# Reading an antibody interface on a DinB-like protein

The surface this antibody Fv covers is mostly helical, with adjoining loops, and mixes aromatic side chains with charges of both signs. It belongs to a DinB-like domain-containing protein from Bacillales.

Target sequence: MDRKDIFLEQLLACHNENNWFVSLQSALDGLTEEQASWKDTDATNSIWEIVNHLIFWNDRILKRFYGFAAQEQIKNNDDTFQNIRNLDWHATVAQIDTIMEKWQTALHNCDETKLALSQSAETEETWTSVLLNFTIHNAYHIGQVISIRKQQGSWEREHGVH

Starting binder: VH: QVQLVQSGAEVKKPGSSVKVSCKASGYTFIDYYIHWVRQAPGQGLEWMGEINPKDGKTDYNQRFKGRVTITADESTSTAYMELSSLRSEDTAVYYCARSRRGDIEGFDIWGQGTLVTVSS VL: DIVMTQTPLSLSVTPGQPASISCRSSQSLLNEEGYFQLHWYLQKPGQSPQLLIYEVVFQFSGVPDRFSGSGSGTDFTLKISRVEAEDVGVYYCMQSVQSPYTFGQGTKLEIK

The predicted pose of the binder on its target:
């Protein structure tokens, strides 16, 4: 199994193919705009803010993967949770779904040798390392989404795996 | 099945108008823009304009300068394109096509085309 | 208006050989979201255009792996790694960064 096949499998598990845990598509299924906006306290993130954060990083890394225009350095990670594009909840879900589909295309079509290359001339971090961390980052936040749904009472037992 | 089905071929006299319909099925109509593109015989593709069915907002290619009107009827999932003051050079196949609302990521589904012939 | 220039306008290829089509725009196609709004279509004889590649590099669903796109800024390329008989038709690039949206002139692909 090539490295890109491994990462593609991990990406699908995070996107829309339930495996050992529910995918993001399953985790978001049936949420209303009110439930997505819900916060336990002002110090915590809502599901919607977490999805905005996933959009930000998956989109930013995808652009780097294709060598598209350089992105400005972020000053504050907290800003990545904001609804910068002023999308409604339905459009936000569609956006992360589209970005994940683009990632599937990117991994499917890339040359395996690209994964051993550094992501830029300024770092020794390979695309292998980036993909390893970014797929784990997706799974981490999917777990948060599920935890919030359980806390707010919007998670039904039949949504889980098994 | 996602599809766009257009009305049938038309033969028109110069100076008249034509209205072509584009019925969408298999998806949520207001989630996608509808575009109109024409192709004169043996020629390339020319974008005429677009509509966002959610709010009815349009954008037109100024080449047509007020001769084109694009509308959408959400209740029937149908878009329309009307071209007025027809000339012989308006003889073309007219296509409808869709793109995602918000970001135009290409035209992923096209109608079958409607031949409009303008002759005296 | 953004002028889209395709080269070559006609291409005759032996089956199994590669083909490459160039599209150049009169100005940058980069949008505010950081994607180049350059798309490729194939119009097979007697058919409606069909989307092959959107935003330079993304294959549309069901498009064979032998089609790939590349480029940035104002210069873009569609490649077919191994041309097949079903690839015959006219290829168009299109920009959607600025209204009016504009197409290249088309590139007719034929089999030798």
């Amino acid at each position: 199994m090539d490295r890109k096949d491994i990462f593609l499998e991990q990406l699908l598990a995070c996107h829309n193919e339930n495996n050992w845990f529910v995918s993001l598509q399953s985790a978001l299924d049936g949420l209303t705009e009110e439930q997505a906006s819900w916060k336990d306290t002002d110090a915590t993130n809502s599901i919607w803010e977490i999805v905005n954060h996933l959009i930000f990083w998956n989109d930013r890394i995808l652009k780097r993967f294709y060598g598209f225009a350089a992105q400005e350095q972020i000053k504050n990670n907290d800003d990545t949770f904001q609804n910068i594009r002023n999308l409604d909840w339905h459009a936000t879900v569609a956006q992360i779904d589209t970005i994940m589909e683009k990632w599937q295309t990117a991994l499917h079509n890339c040359d395996e040798t690209k994964l051993a290359l550094s992501q830029s001339a300024e770092t020794e971090e390979t695309w292998t390392s980036v993909l390893l961390n970014f797929t784990i980052h997706n799974a981490y936040h999917i777990g948060q989404v599920i935890s919030i749904r359980k806390q707010q009472g919007s998670w039904e037992r039949e949504h889980g795996v098994h | 099945q996602v599809q766009l089905v257009q009305s049938g071929a038309e033969v028109k006299k110069p100076g008249s108008s034509v209205k072509v319909s584009c019925k969408a099925s298999g998806y949520t109509f207001i989630d996608y823009y509808i575009h109109w593109v024409r192709q004169a015989p043996g020629q390339g593709l020319e974008w005429m304009g677009e509509i966002n069915p959610k709010d009815g907002k349009t954008d037109y290619n100024q080449r047509f300068k007020g001769r084109v009107t694009i509308t959408a009827d959400e209740s029937t999932s149908t878009a329309y394109m009307e071209l007025s003051s027809l000339r012989s050079e308006d003889t073309a196949v007219y296509y409808c096509a869709r793109s995602r609302r918000g970001d135009i990521e290409g035209f992923d589904i096209w109608g079958q085309g409607t031949l409009v012939t303008v002759s005296s | 208006d953004i002028v889209m220039t395709q080269t070559p306008l006609s291409l005759s290829v032996t089956p199994g050989q590669p083909a490459s089509i160039s599209c150049r725009s009169s100005q940058s196609l980069l949008n505010e979201e950081g994607y180049f709004q350059l798309h490729w279509y194939l119009q097979k004889p007697g058919q409606s255009p069909q989307l092959l590649i959107y935003e330079v590099v993304f294959q549309f669903s069901g498009v064979p792996d032998r089609f790939s796109g590349s480029g940035s800024g104002t210069d873009f390329t569609l490649k077919i790694s191994r041309v097949e008989a079903e690839d015959v038709g006219v290829y168009y690039c299109m920009q959607s960064v600025q209204s009016p949206y504009t197409f290249g002139q088309g590139t007719k692909l034929e089999i030798k």

Every structure and outcome here comes from computation, with no affinity measured. Binder residues are marked heavy or light, and numbering runs sequentially along each chain. Each candidate is made from the incumbent, the best design so far, and compared with it.

## The light-chain loops and CDR-H3

What does light V57->F do in CDR-L2?

Prediction: Computed binding goes down. Valine rests against target Y66 and F68, and phenylalanine meets the same rings. The extra bulk finds no new partner and may simply fit less comfortably.

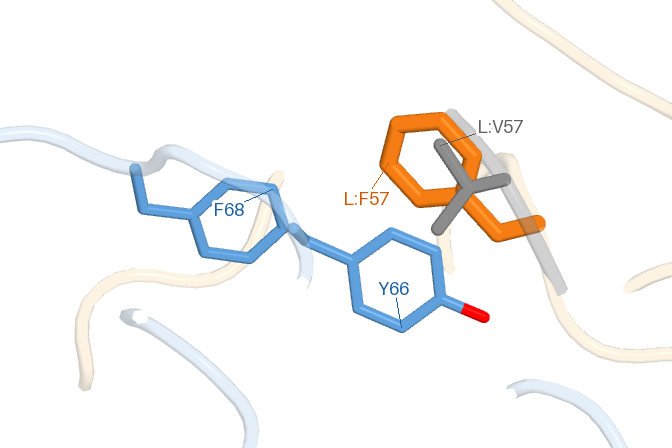
Light V57->F beside target Y66 and F68, with the old side chain gray, the new one orange and target residues blue. Dashes in these pictures mark polar contacts in a single prediction; the text counts only contacts that most of the models share.

How does heavy E105->I in CDR-H3 fare together with light G34->R in CDR-L1?

Prediction: The pair is strongly disfavored by the calculation. Heavy E105 grazes target T98 and K102, and isoleucine only T98. Light G34 brushes target K63 and F68, and arginine only K63. Heavy R100 gains contact with target A94. Arginine might strain a loop suited to glycine or repel the nearby lysine, but this candidate cannot separate the mutations.

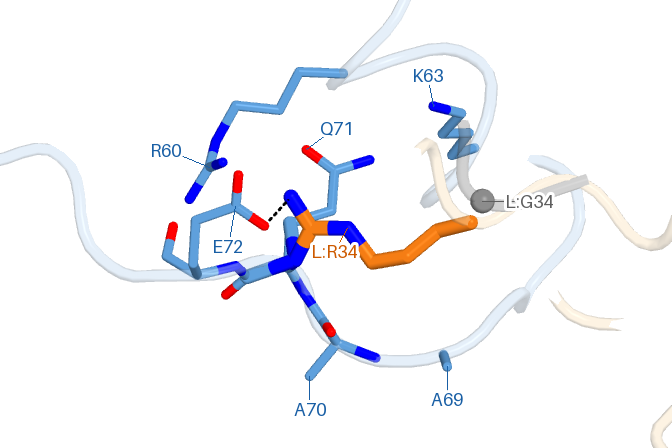
Light G34->R with target R60, K63, A69, A70, Q71 and E72.

What follows from heavy D103->T in CDR-H3?

Prediction: This candidate comes out ahead and becomes the incumbent. Aspartate has no lasting partner, whereas threonine lies against target A94 and T98. Its methyl group and lack of charge plausibly suit these small helical residues. Heavy R100 also settles against A94, while heavy E105 now sits near a like charge, target E101.

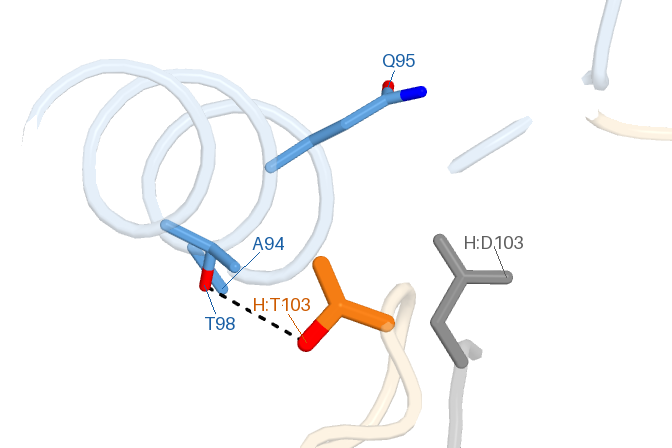
Heavy D103->T near target A94, Q95 and T98, with the old binder laid onto the new pose.

## Around target D88 and H90

How does CDR-H3 respond to heavy R101->S?

Prediction: Computed binding drops sharply. Arginine forms a salt bridge with target D88, while the short, neutral serine makes no steady contact. The bridge from heavy K54 to D88 also disappears, as does the packing of heavy R100 against target A94 and heavy T103 against target T98. Light F36 gains contact with target F68, but the wider losses suggest that arginine helps seat the heavy chain.

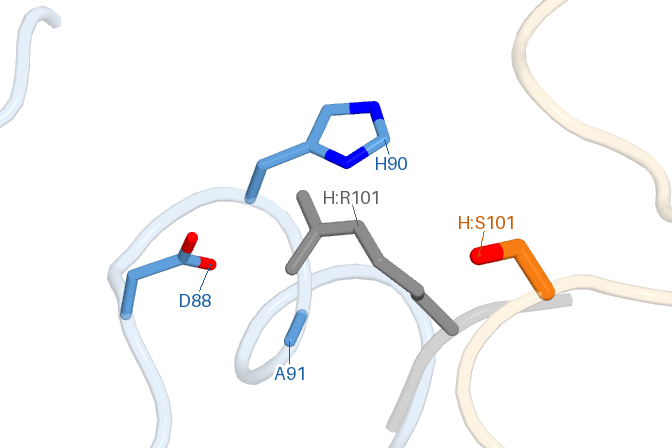
Heavy R101->S with target D88, H90 and A91.

And what of heavy D31->N in CDR-H1?

Prediction: The calculation disfavors it. Both side chains touch target H90 and hydrogen-bond to it, so the local contacts do not explain the result. Elsewhere, heavy R100 leaves target A94, heavy T103 leaves target T98, and heavy E105 moves away from target E101. The lost packing may contribute.

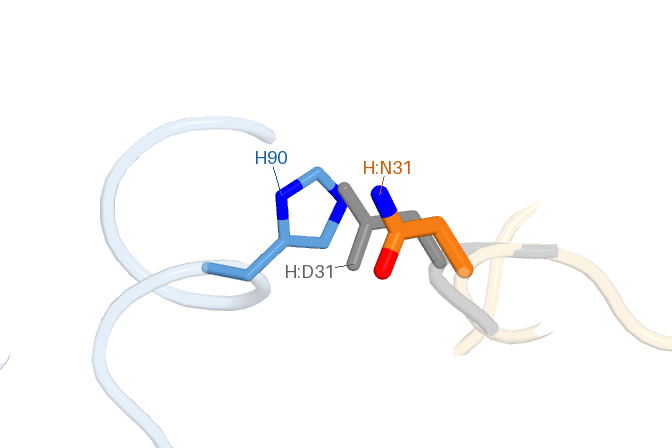
Heavy D31->N beside target H90.

## The aromatic patch and the helix bearing target K102

What happens with light F58->E in CDR-L2?

Prediction: It falls far behind. Phenylalanine nestles against target Y66, K102 and T105, while the glutamate variant cannot be placed reliably on the target. A ring can cover both tyrosine and the hydrocarbon stretch of lysine, a job that an acid probably does poorly.

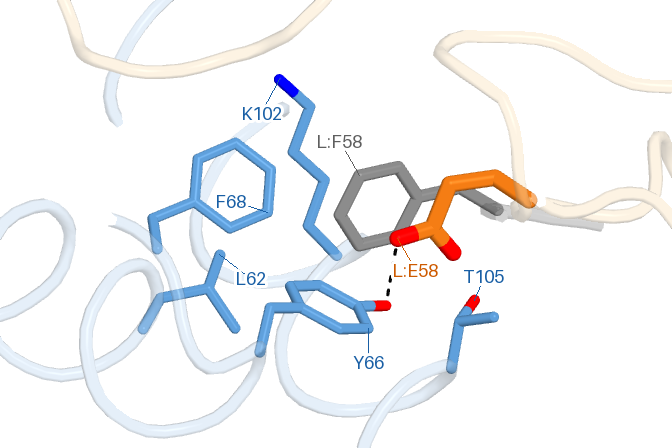
Light F58->E with target L62, Y66, F68, K102 and T105.

Where does the design land with light Y35->F in CDR-L1 and light Y54->F in the framework?

Prediction: Computed binding goes down steeply. In the incumbent, light Y35 hydrogen-bonds to target D59 and lies against D59, K63, F68 and K102, while light Y54 also leans on K102. Each mutation removes only a hydroxyl, yet no trustworthy binding arrangement emerges. Neither can be blamed individually from this result.

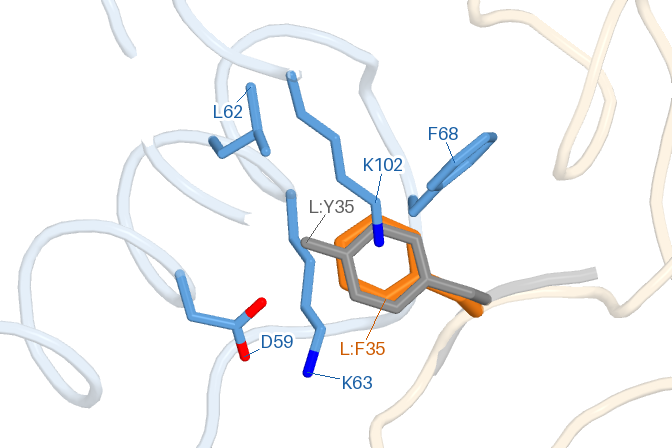
Light Y35->F with target D59, L62, K63, F68 and K102.

What if heavy E105->I is paired with light N31->S in CDR-L1?

Prediction: The calculation favors this candidate, and both mutations enter the incumbent. Heavy E105 touches and hydrogen-bonds to target T98 but lies near the negative target E101. Isoleucine keeps the packing and gives up the bond and the charge, plausibly relieving repulsion. Light position 31 has no steady contact before or after, though it could act indirectly, so the credit belongs to the pair. Light G34->R now looks the likelier cause of the earlier pair's loss, although the background has changed too.

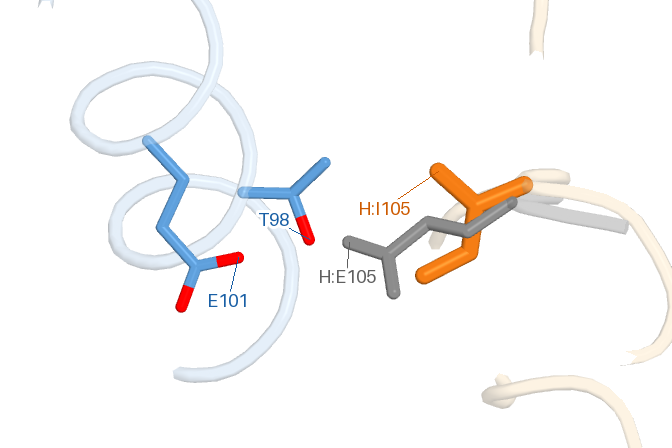
Heavy E105->I beside target T98 and E101.

## CDR-L1 and CDR-L2

What does light Y35->F do on its own?

Prediction: Computed binding is about level, and the incumbent keeps tyrosine. Phenylalanine loses the hydrogen bond and packing with target D59, retains K63 and F68, and picks up L62. The hydroxyl therefore seems dispensable here. That points toward light Y54->F, or the combination, in the earlier double substitution, again with the caution that the incumbents differ.

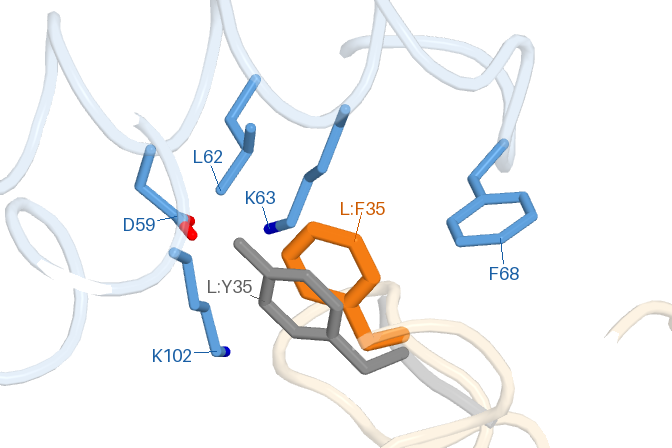
Light Y35->F among target D59, L62, K63, F68 and K102.

How does light E33->D in CDR-L1 compare?

Prediction: The two roughly tie, so glutamate stays. Both acids form a salt bridge with target R85 and a backbone hydrogen bond with target K63. The shorter aspartate gives up packing against R85, apparently at little cost.

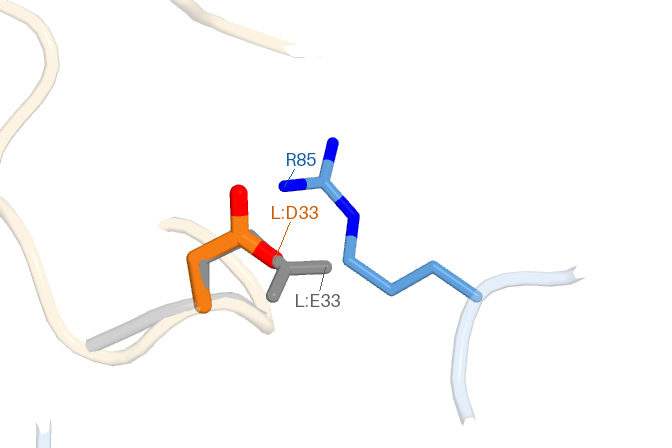
Light E33->D beside target R85.

What comes of light E55->K in CDR-L2?

Prediction: The mutation is heavily disfavored. Glutamate makes a salt bridge with target K102, and with lysine the calculation finds no dependable placement. Reversing the charge presumably turns attraction into repulsion.

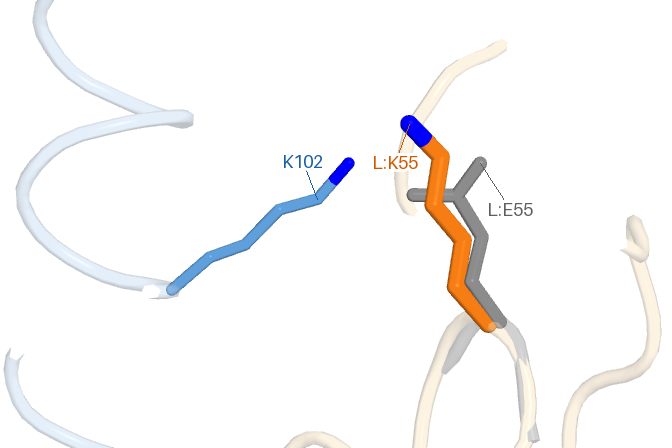
Light E55->K near target K102, with the variant laid onto the earlier design's pose.

Back in CDR-L1, how does light Y35->L fare?

Prediction: It comes out far behind the incumbent. Leucine still touches target K63 and F68 but loses tyrosine's hydrogen bond and packing with D59. Phenylalanine loses those too without a clear penalty, so the likelier explanation is that this site needs a broad, flat ring.

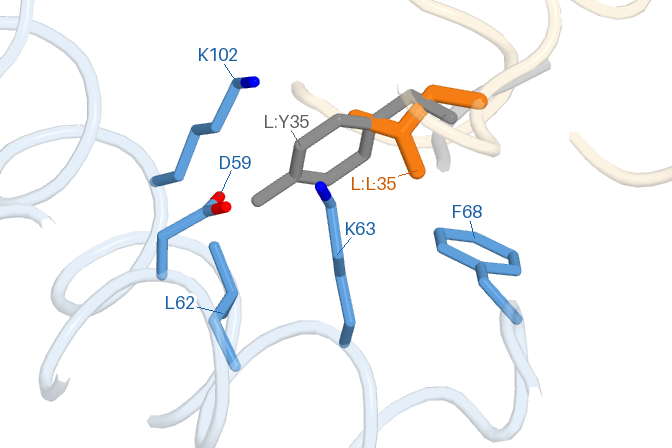
Light Y35->L with target D59, L62, K63, F68 and K102.

## CDR-H3 and the light-chain framework

What is the effect of heavy R101->H?

Prediction: Computed binding declines. The salt bridge to target D88 goes, and histidine finds no stable partner. Shorter than arginine and mostly uncharged at neutral pH, it probably lacks the necessary reach and charge, as serine does.

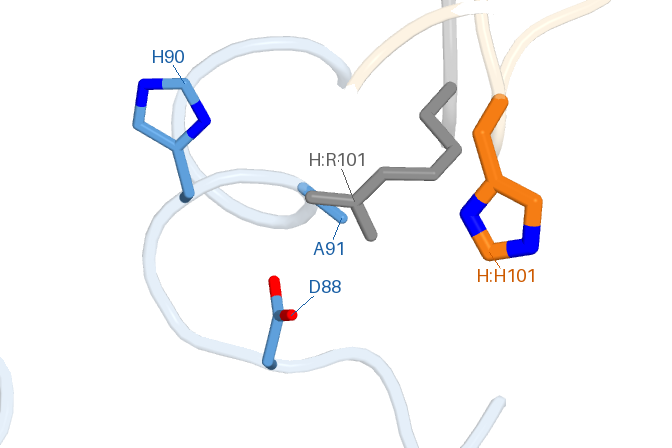
Heavy R101->H with target D88, H90 and A91.

How does the framework mutation light Y54->R turn out?

Prediction: It trails by a wide margin. Tyrosine's packing against target K102 gives way to a salt bridge with target E101. Meanwhile, heavy R100 trades a salt bridge with target D97 for a hydrogen bond to target T98, and heavy T103 loses its contact with T98. The new charge pair apparently cannot repay the lost ring and the disturbance to CDR-H3.

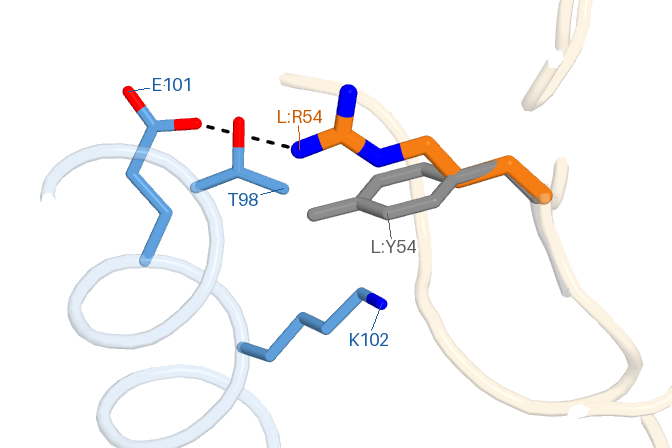
Light Y54->R with target T98, E101 and K102.

What does heavy I104->G do in CDR-H3?

Prediction: Computed binding goes up, making this candidate the incumbent. Neither residue holds a steady contact with the target, so contacts offer no explanation. Glycine may let the loop adopt a shape that suits its neighbors.

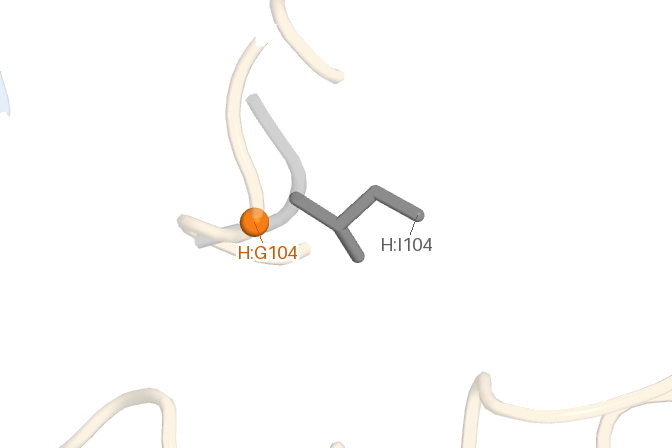
Heavy I104->G, with no target residue close enough to be drawn.

## The whole interface

The best design in the series carries heavy D103->T, I104->G and E105->I, together with light N31->S. It comes out far ahead of the start in the prediction, and its interface is modelled with confidence.

Final binder: VH: QVQLVQSGAEVKKPGSSVKVSCKASGYTFIDYYIHWVRQAPGQGLEWMGEINPKDGKTDYNQRFKGRVTITADESTSTAYMELSSLRSEDTAVYYCARSRRGTGIGFDIWGQGTLVTVSS VL: DIVMTQTPLSLSVTPGQPASISCRSSQSLLSEEGYFQLHWYLQKPGQSPQLLIYEVVFQFSGVPDRFSGSGSGTDFTLKISRVEAEDVGVYYCMQSVQSPYTFGQGTKLEIK

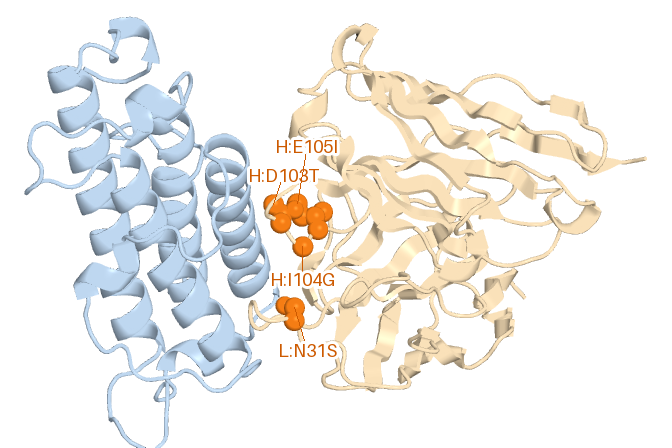
The final complex, with the target pale blue, the binder pale orange and side chains that differ from the start as orange spheres.

On the light chain, the predictions favor aromatic cover for the target surface around Y66, F68 and K102: tyrosine or phenylalanine at light 35, tyrosine at light 54 and phenylalanine at light 58, beside a compact valine at light 57. They favor an acid at light 55 facing target K102, and accept either acid at light 33 facing target R85.

On the heavy chain, they favor arginine at 101 for target D88 and aspartate at 31 for target H90. Near target A94 and T98, the preferred loop segment is uncharged: threonine at heavy 103, glycine at heavy 104 and isoleucine at heavy 105, the last supported only alongside light S31.

The calculations argue against putting charges in place of light Y54 or F58, removing the ring at light 35, enlarging light 57, reversing the charge at light 55, or giving up the long, positive side chain at heavy 101.